# Variants of a minibinder against a DUF3247 protein

The target was a DUF3247 domain-containing protein from Xanthomonadaceae. Its binding site combined hydrophobic side chains on strands and loops with exposed backbone and a few charged residues.

Target sequence: MTQIAERVHTDQAQIALIESRIMELNDAVAVELSLSDGRKLKGVVTVRPSVQTFRDAEGREGINSLLRLDDLQNPGKTHHVWLDQVTGIFPLGSD

Starting minibinder, 89 residues: SEEELRRVERELRRITRAVFREFGLSEALAEKVFRVLWAIYKVLGPIPKKFLAKLLRYILDNAGIRDDNVFRQIFAKLERGMSKYVRPS

Structure prediction before any mutation:
Amino acid sequence: MTQIAERVHTDQAQIALIESRIMELNDAVAVELSLSDGRKLKGVVTVRPSVQTFRDAEGREGINSLLRLDDLQNPGKTHHVWLDQVTGIFPLGSD
Amino acid sequence: SEEELRRVERELRRITRAVFREFGLSEALAEKVFRVLWAIYKVLGPIPKKFLAKLLRYILDNAGIRDDNVFRQIFAKLERGMSKYVRPS
């Protein structure tokens, strides 16, 4: 099965950034995410994200990761966020 | 008020640690669960029961604790112990 993504990455530096975001989310379950388009989302990670192979609209194969984030303010609302578009991960309630 | 929030924080931590200790689980794991619950409480107040269940399942799974019976027992004790801070979903 070919999975489709808007963007895919073959550059090792970009792949490493995506992987580092996954590692941050393993330790920070309730977070505020900053996105590249300027949005901020507060939510909870309830499914572990992973890197996977996708194809873009031009058929190019590469890496990305799709995160499921359950909205904090509206339980039951889910955001699907591409980890290549995450510019910041901030744990909620850090000490 | 700020004083009430500090009391809720202390109670959530105490209850979570006590329950996890009862099941022989580490203080580190209890602290991770507590930090997530506290982060949610500061934003929402009383925590939706379904959120508690989802979060507990996720954190226990990541720690390698996947037995459904163990999960249900921990969840039931957490829900009862912190009932003032949990709301029906």

The binder met the site mainly through helices 2 and 3. All structures and binding outcomes here were predicted by computation, and none was measured. Each design made one change to the baseline, the best binder up to that point.

## Design 1: Y58L

Binder Tyr58, on helix 3, lay against target Val29 and the stretch from Val45 to Arg48. Leucine made a poorer predicted binder, so the starting design remained the baseline. The variant could not be placed reliably, perhaps because leucine cannot cover as much surface as an aromatic ring.

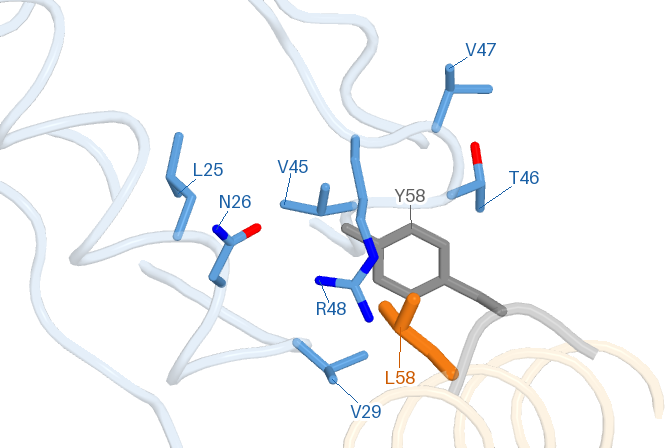
Y58L, with the old side chain in gray, the new one in orange, and target residues including Val29 and Val45 to Arg48 in blue. These views use one predicted model apiece and draw its polar contacts as dashes; the text goes by what most predictions agree on, which may be fewer bonds.

## Design 2: Y58V

Valine next replaced the same tyrosine beside target Val29 and Val45 to Arg48. This change was also expected to reduce affinity and was dropped. No dependable binding mode emerged, suggesting that hydrophobic character alone did not replace the tyrosine's reach.

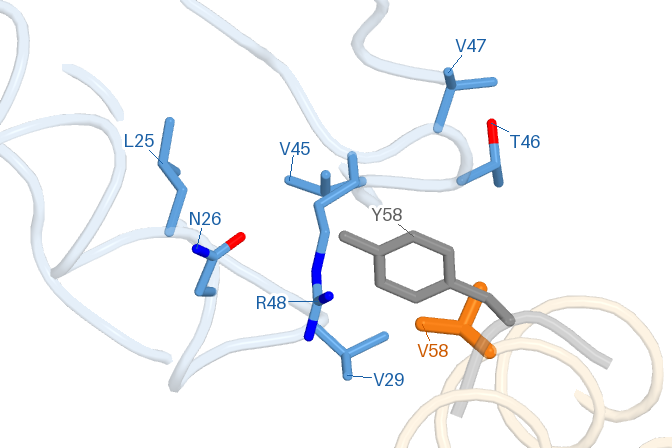
Y58V beside target Val29 and Val45 to Arg48.

## Design 3: A39G

Binder Ala39, on helix 2, rested against target Leu92. Changing it to glycine was predicted to stabilize the complex, and A39G entered the baseline. Gly39 only grazed target Leu92 and Gly93, but its neighbors gained hydrogen bonds to the target backbone: binder Arg35 to Gly93, and binder Lys42 to Leu92 and Ser94. Removing the methyl group probably let this loop approach the helix.

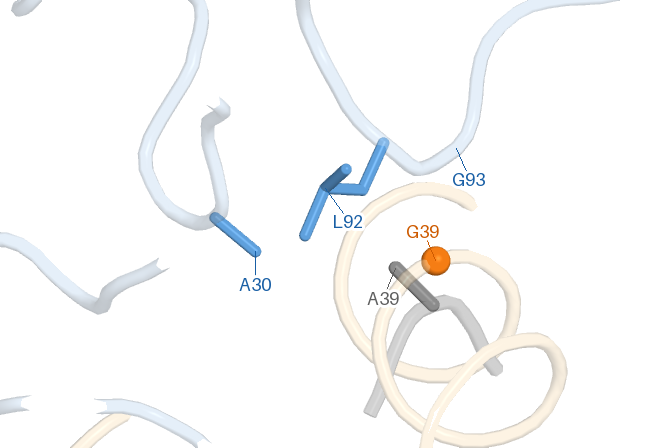
A39G with target Ala30, Leu92 and Gly93.

## Design 4: I40W

Tryptophan replaced binder Ile40, a helix 2 residue touching target Leu72. The result was a far poorer predicted binder and was set aside. Its placement was uncertain, and the indole may have been too bulky for the space beside that leucine.

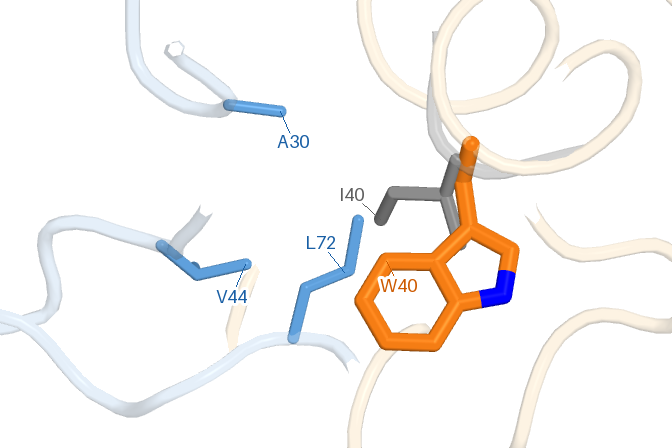
I40W laid onto the baseline pose, with target Ala30, Val44 and Leu72.

## Design 5: L55W

Binder Leu55, on helix 3, had no consistent target contact in this baseline. Tryptophan there was expected to reduce affinity sharply and was not kept. The complex had no well-defined arrangement, possibly because the large ring crowded the nearby target strand.

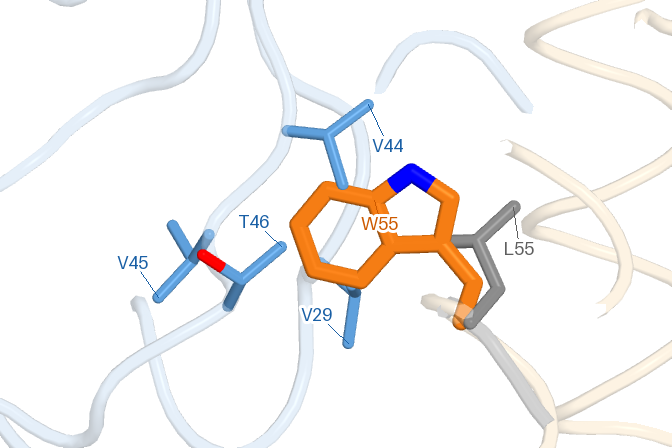
L55W superposed on the baseline pose, near target Val29 and Val44 to Thr46.

## Design 6: N62Y

Binder Asn62, on helix 3, formed a hydrogen bond with target Arg48. Tyrosine was predicted to destabilize the complex, so asparagine stayed. Tyr62 leaned against the arginine without that bond, while binder Tyr58 lost contact with target Val45 and Arg48. The added ring seemed to disturb the one already there.

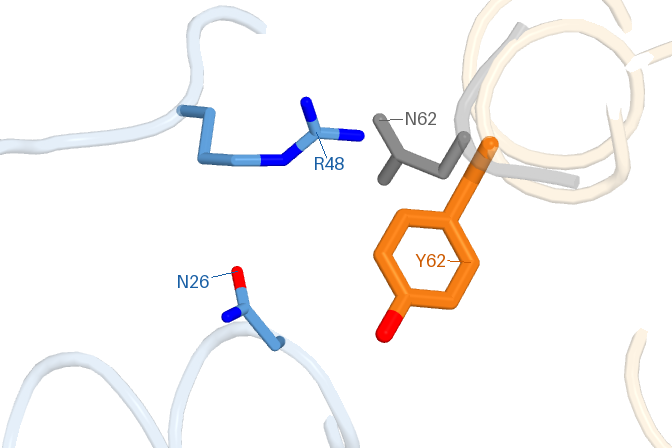
N62Y with target Asn26 and Arg48.

## Design 7: L44F

On helix 2, binder Leu44 met target Leu72 and Gln73. Phenylalanine gave a much poorer predicted binder, leaving the baseline as it was. No reliable pose was available to explain this, though a rigid ring may have fitted badly where a branched chain had sat.

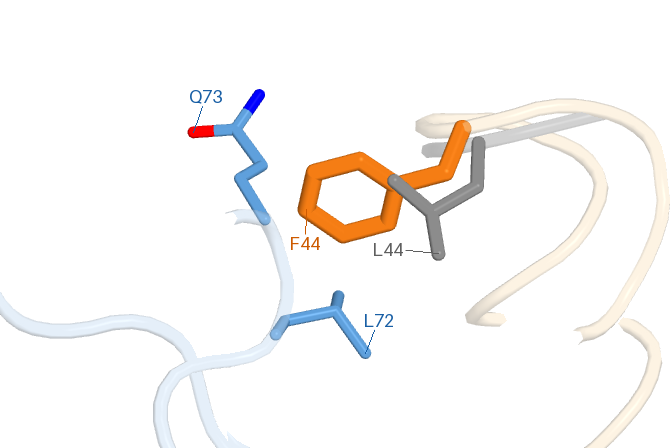
L44F overlaid on the baseline pose, beside target Leu72 and Gln73.

## Design 8: K32Q

Binder Lys32, on helix 2, only brushed target Asn26 and Asp27. Glutamine was expected to reduce affinity greatly and was rejected. The variant had no settled position on the target. Such light contacts hardly explained the loss, but the lysine's positive charge may have mattered near the aspartate.

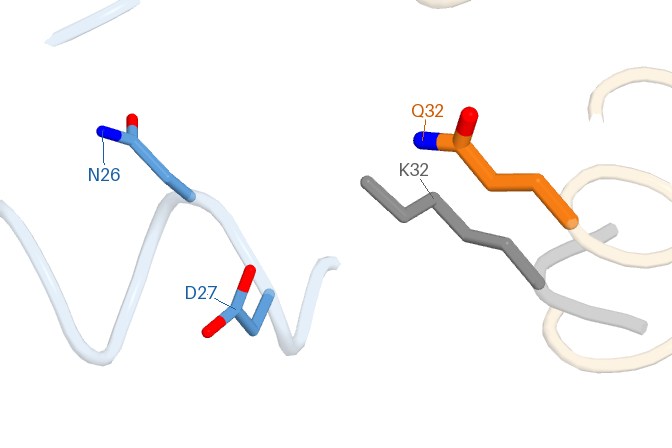
K32Q next to target Asn26 and Asp27.

## Design 9: L55R

Arginine replaced binder Leu55, which still lacked a steady partner on the target. The change was predicted to destabilize the complex strongly and was discarded. No trustworthy pose resulted, plausibly because a long, charged side chain was ill suited to the surface around target Val29 and Val44.

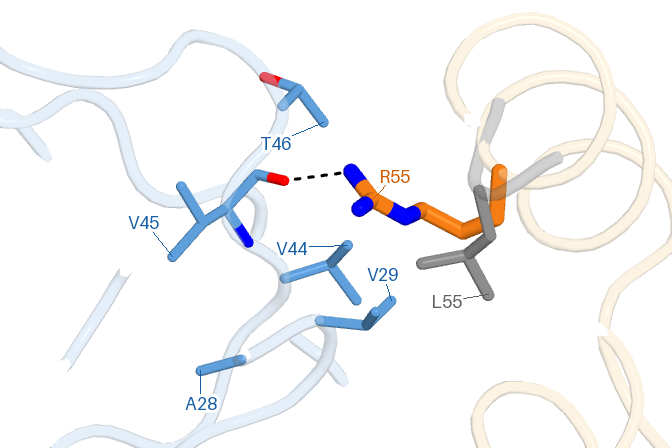
L55R near target Ala28, Val29 and Val44 to Thr46.

## Design 10: L55I

The same Leu55, without a regular target contact, became its isomer isoleucine. This design was a far better predicted binder, and L55I joined A39G in the baseline. Binder Ile55 and Phe51 both gained contact with target Val44, and binder Glu9 no longer sat near the like-charged target Asp95. Hydrogen bonds from binder Arg35 to target Gly93 and from binder Lys42 to target Leu92 were lost. Branching closer to the backbone may have let helix 3 seat more comfortably.

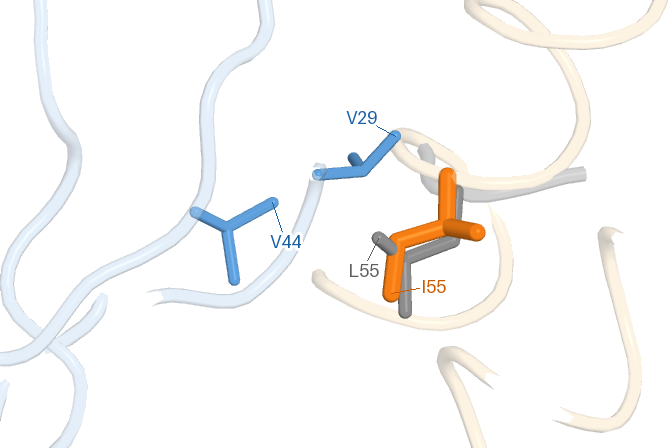
L55I with target Val29 and Val44.

## Design 11: R87M

Binder Arg87, in a loop near the C terminus, made glancing contact with target Gln73. Methionine was expected to reduce affinity and was not adopted. It found no lasting target contact, a small difference that did not clearly account for the outcome.

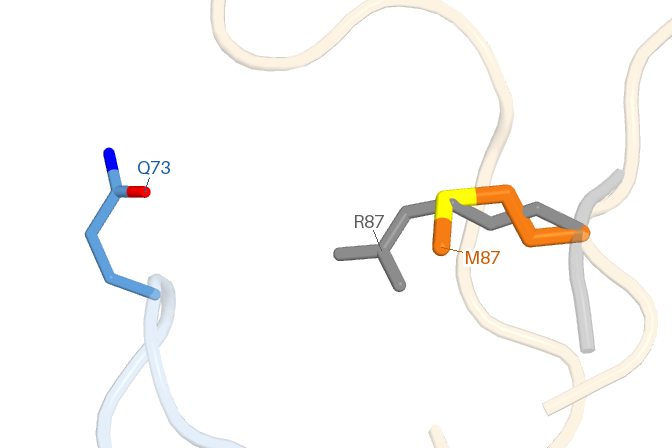
R87M near target Gln73.

## Design 12: K32Y

In the current baseline, binder Lys32 formed a salt bridge with target Asp27. Tyrosine made a far poorer predicted binder, and lysine was retained. Tyr32 hydrogen bonded to the backbone of target Asn26 and lay against Asp27 and Val29. These contacts apparently could not make up for the missing charge, consistent with the glutamine result.

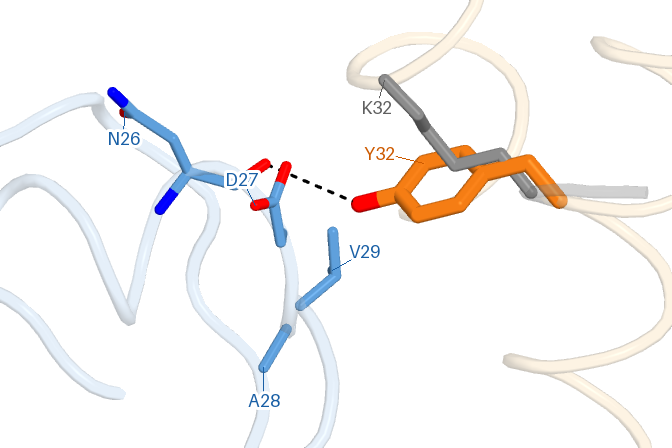
K32Y alongside target Asn26 to Val29.

## Design 13: Y58K

Binder Tyr58 still spanned target Val29 and Val45 to Arg48. Lysine in its place was predicted to destabilize the complex severely and was dropped. Lys58 hydrogen bonded to the backbone of target Ala28 and Val45 and touched Val29, but left Thr46 to Arg48 uncovered. Binder Leu44, Ile55 and Ile59 gained contacts, while Lys32 lost its salt bridge. The losses of ring packing and charge pairing likely outweighed the gains.

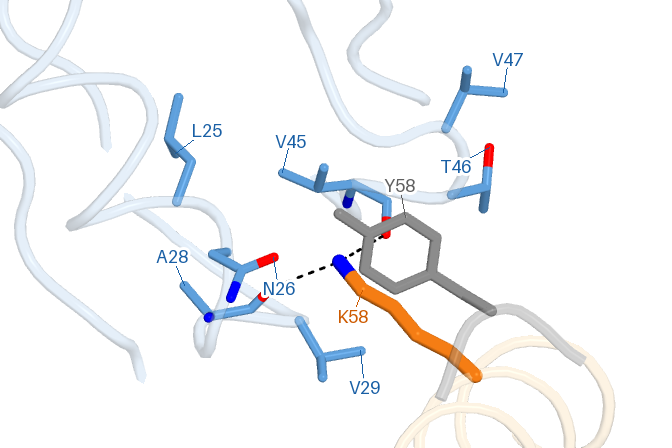
Y58K with target Ala28, Val29 and Val45 to Val47.

## Design 14: Y58E

Glutamate then replaced the Tyr58 ring that covered target Val29 and Val45 to Arg48. It was expected to reduce affinity substantially, so the baseline stood. The binder had no convincing placement despite the nearby target Arg48. All four replacements pointed to a need for a broad aromatic side chain here.

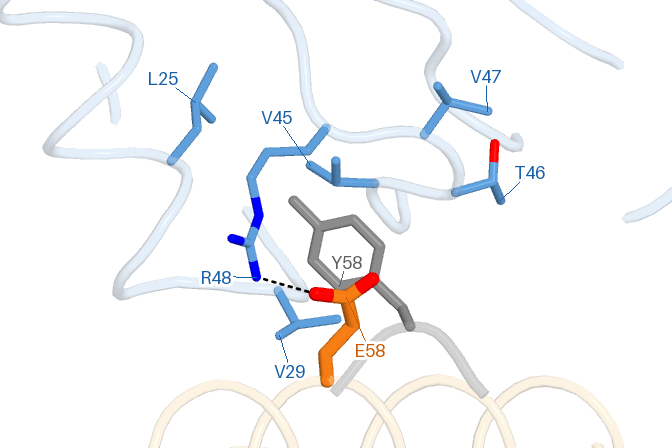
Y58E beside target Leu25, Val29 and Val45 to Arg48.

## Design 15: V36W

Binder Val36, on helix 2, touched target Val29. With tryptophan there, the design was a much poorer predicted binder and was set aside. Its binding mode was unresolved, and the helix probably ran too close to the target to admit an indole.

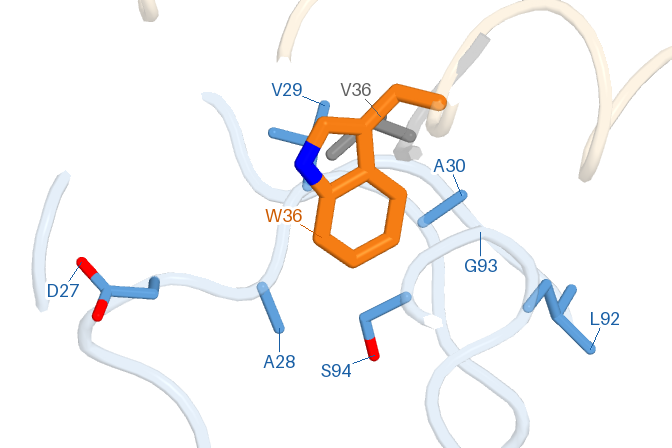
V36W with target Asp27 to Ala30 and Leu92 to Ser94.

## Design 16: V36N

Asparagine next replaced binder Val36 at its contact with target Val29. The change was expected to enhance affinity greatly and was carried forward with A39G+L55I. Asn36 kept that contact and hydrogen bonded to the backbone of target Asp27, Val29 and Ala30. Binder Lys32 added packing against target Asp27, and binder Arg35 and Trp38 engaged target Gly93, although binder Phe51 lost target Pro75. The small amide likely satisfied backbone groups to which valine could not bond.

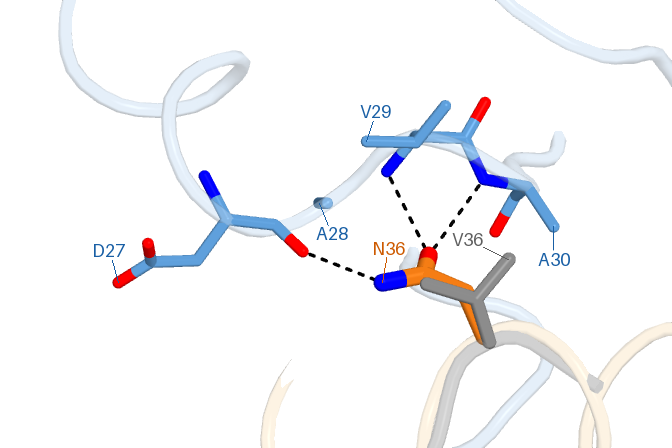
V36N with target Asp27, Ala28, Val29 and Ala30.

## Design 17: W38H

Binder Trp38, on helix 2, now lay against target Gly93. Histidine left predicted affinity about the same, and the baseline kept tryptophan. His38 had no persistent target contact, and binder Arg35 lost its hydrogen bond to target Gly93. Both interactions therefore seemed to contribute little.

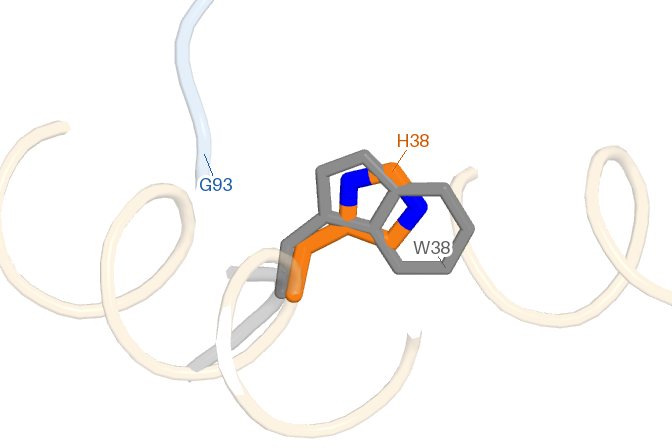
W38H near target Gly93.

## Design 18: I55A

In this baseline, binder Ile55 touched target Val29. Alanine gave a comparable predicted binder, so isoleucine stayed. Ala55 scarcely reached that valine, while binder Ile40 gained contact with target Val44. This tolerance suggested that isoleucine's earlier advantage came more from relieving an awkward leucine fit than from its own contacts.

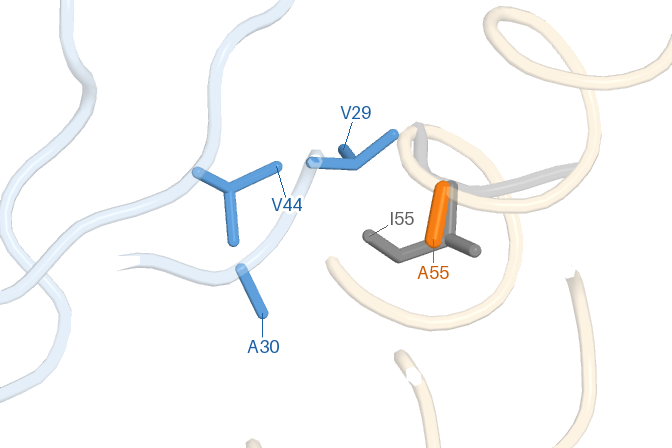
I55A with target Val29, Ala30 and Val44.

## Design 19: G39A

Binder Gly39, in light contact with target Leu92 and Gly93, was returned to alanine. The reversion was predicted to destabilize the complex and was not kept. Ala39 met target Leu92 and binder Phe51 regained target Pro75, but binder Arg35 and Trp38 lost target Gly93, and binder Ile40 lost target Leu72. The methyl group again appeared to hold the target loop away.

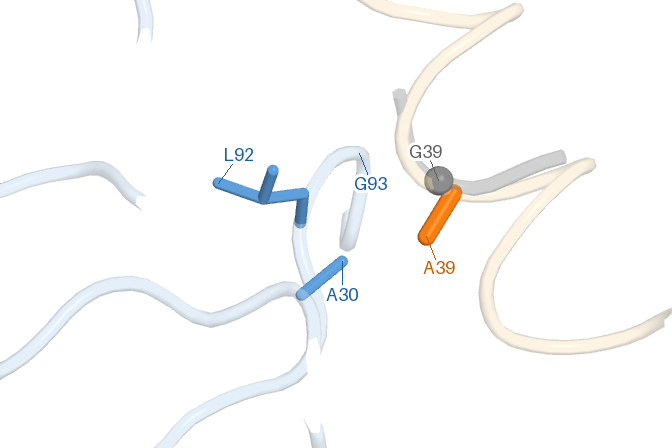
G39A with target Ala30, Leu92 and Gly93.

## Final design: V36N+A39G+L55I

The best design of the series carried V36N+A39G+L55I and was a far better predicted binder than the start, with a confidently modelled interface.

Final sequence: SEEELRRVERELRRITRAVFREFGLSEALAEKVFRNLWGIYKVLGPIPKKFLAKILRYILDNAGIRDDNVFRQIFAKLERGMSKYVRPS

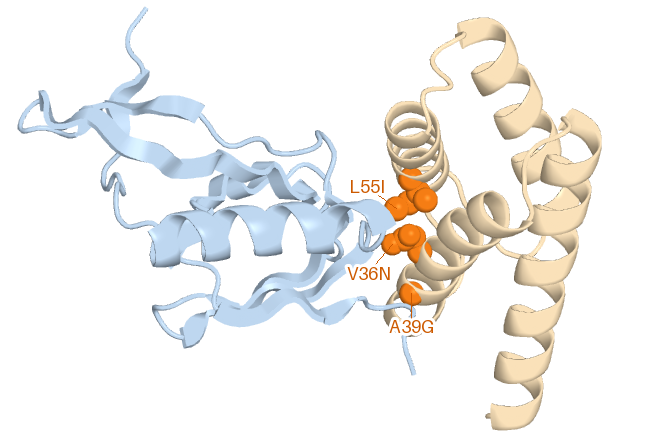
The whole final complex, with the target in pale blue, the binder in pale orange, and the side chains changed by V36N+A39G+L55I as orange spheres.

## What the target wanted from a binder

On binder helix 2, the predictions favored a positive charge at position 32 facing target Asp27, asparagine at 36 to bond with the target backbone around Val29, and glycine at 39 to leave room for the target loop at Leu92 and Gly93. Medium-sized aliphatic side chains at binder positions 40 and 44 suited the surface around target Leu72.

On helix 3, they favored tyrosine at 58, spread across target Val29 and Val45 to Arg48, and isoleucine or alanine at 55. Binder Phe51 against target Val44 and Leu72, and binder Lys54 paired with target Asp70, also formed part of the modelled interface but were never varied.

The predictions disfavored aromatic bulk at binder positions 36, 40, 44, 55 and 62, leucine or arginine at 55, neutral replacements for Lys32 or Arg87, and aliphatic or charged replacements for Tyr58. Overall, they rewarded a close fit and well-placed polar groups over larger side chains.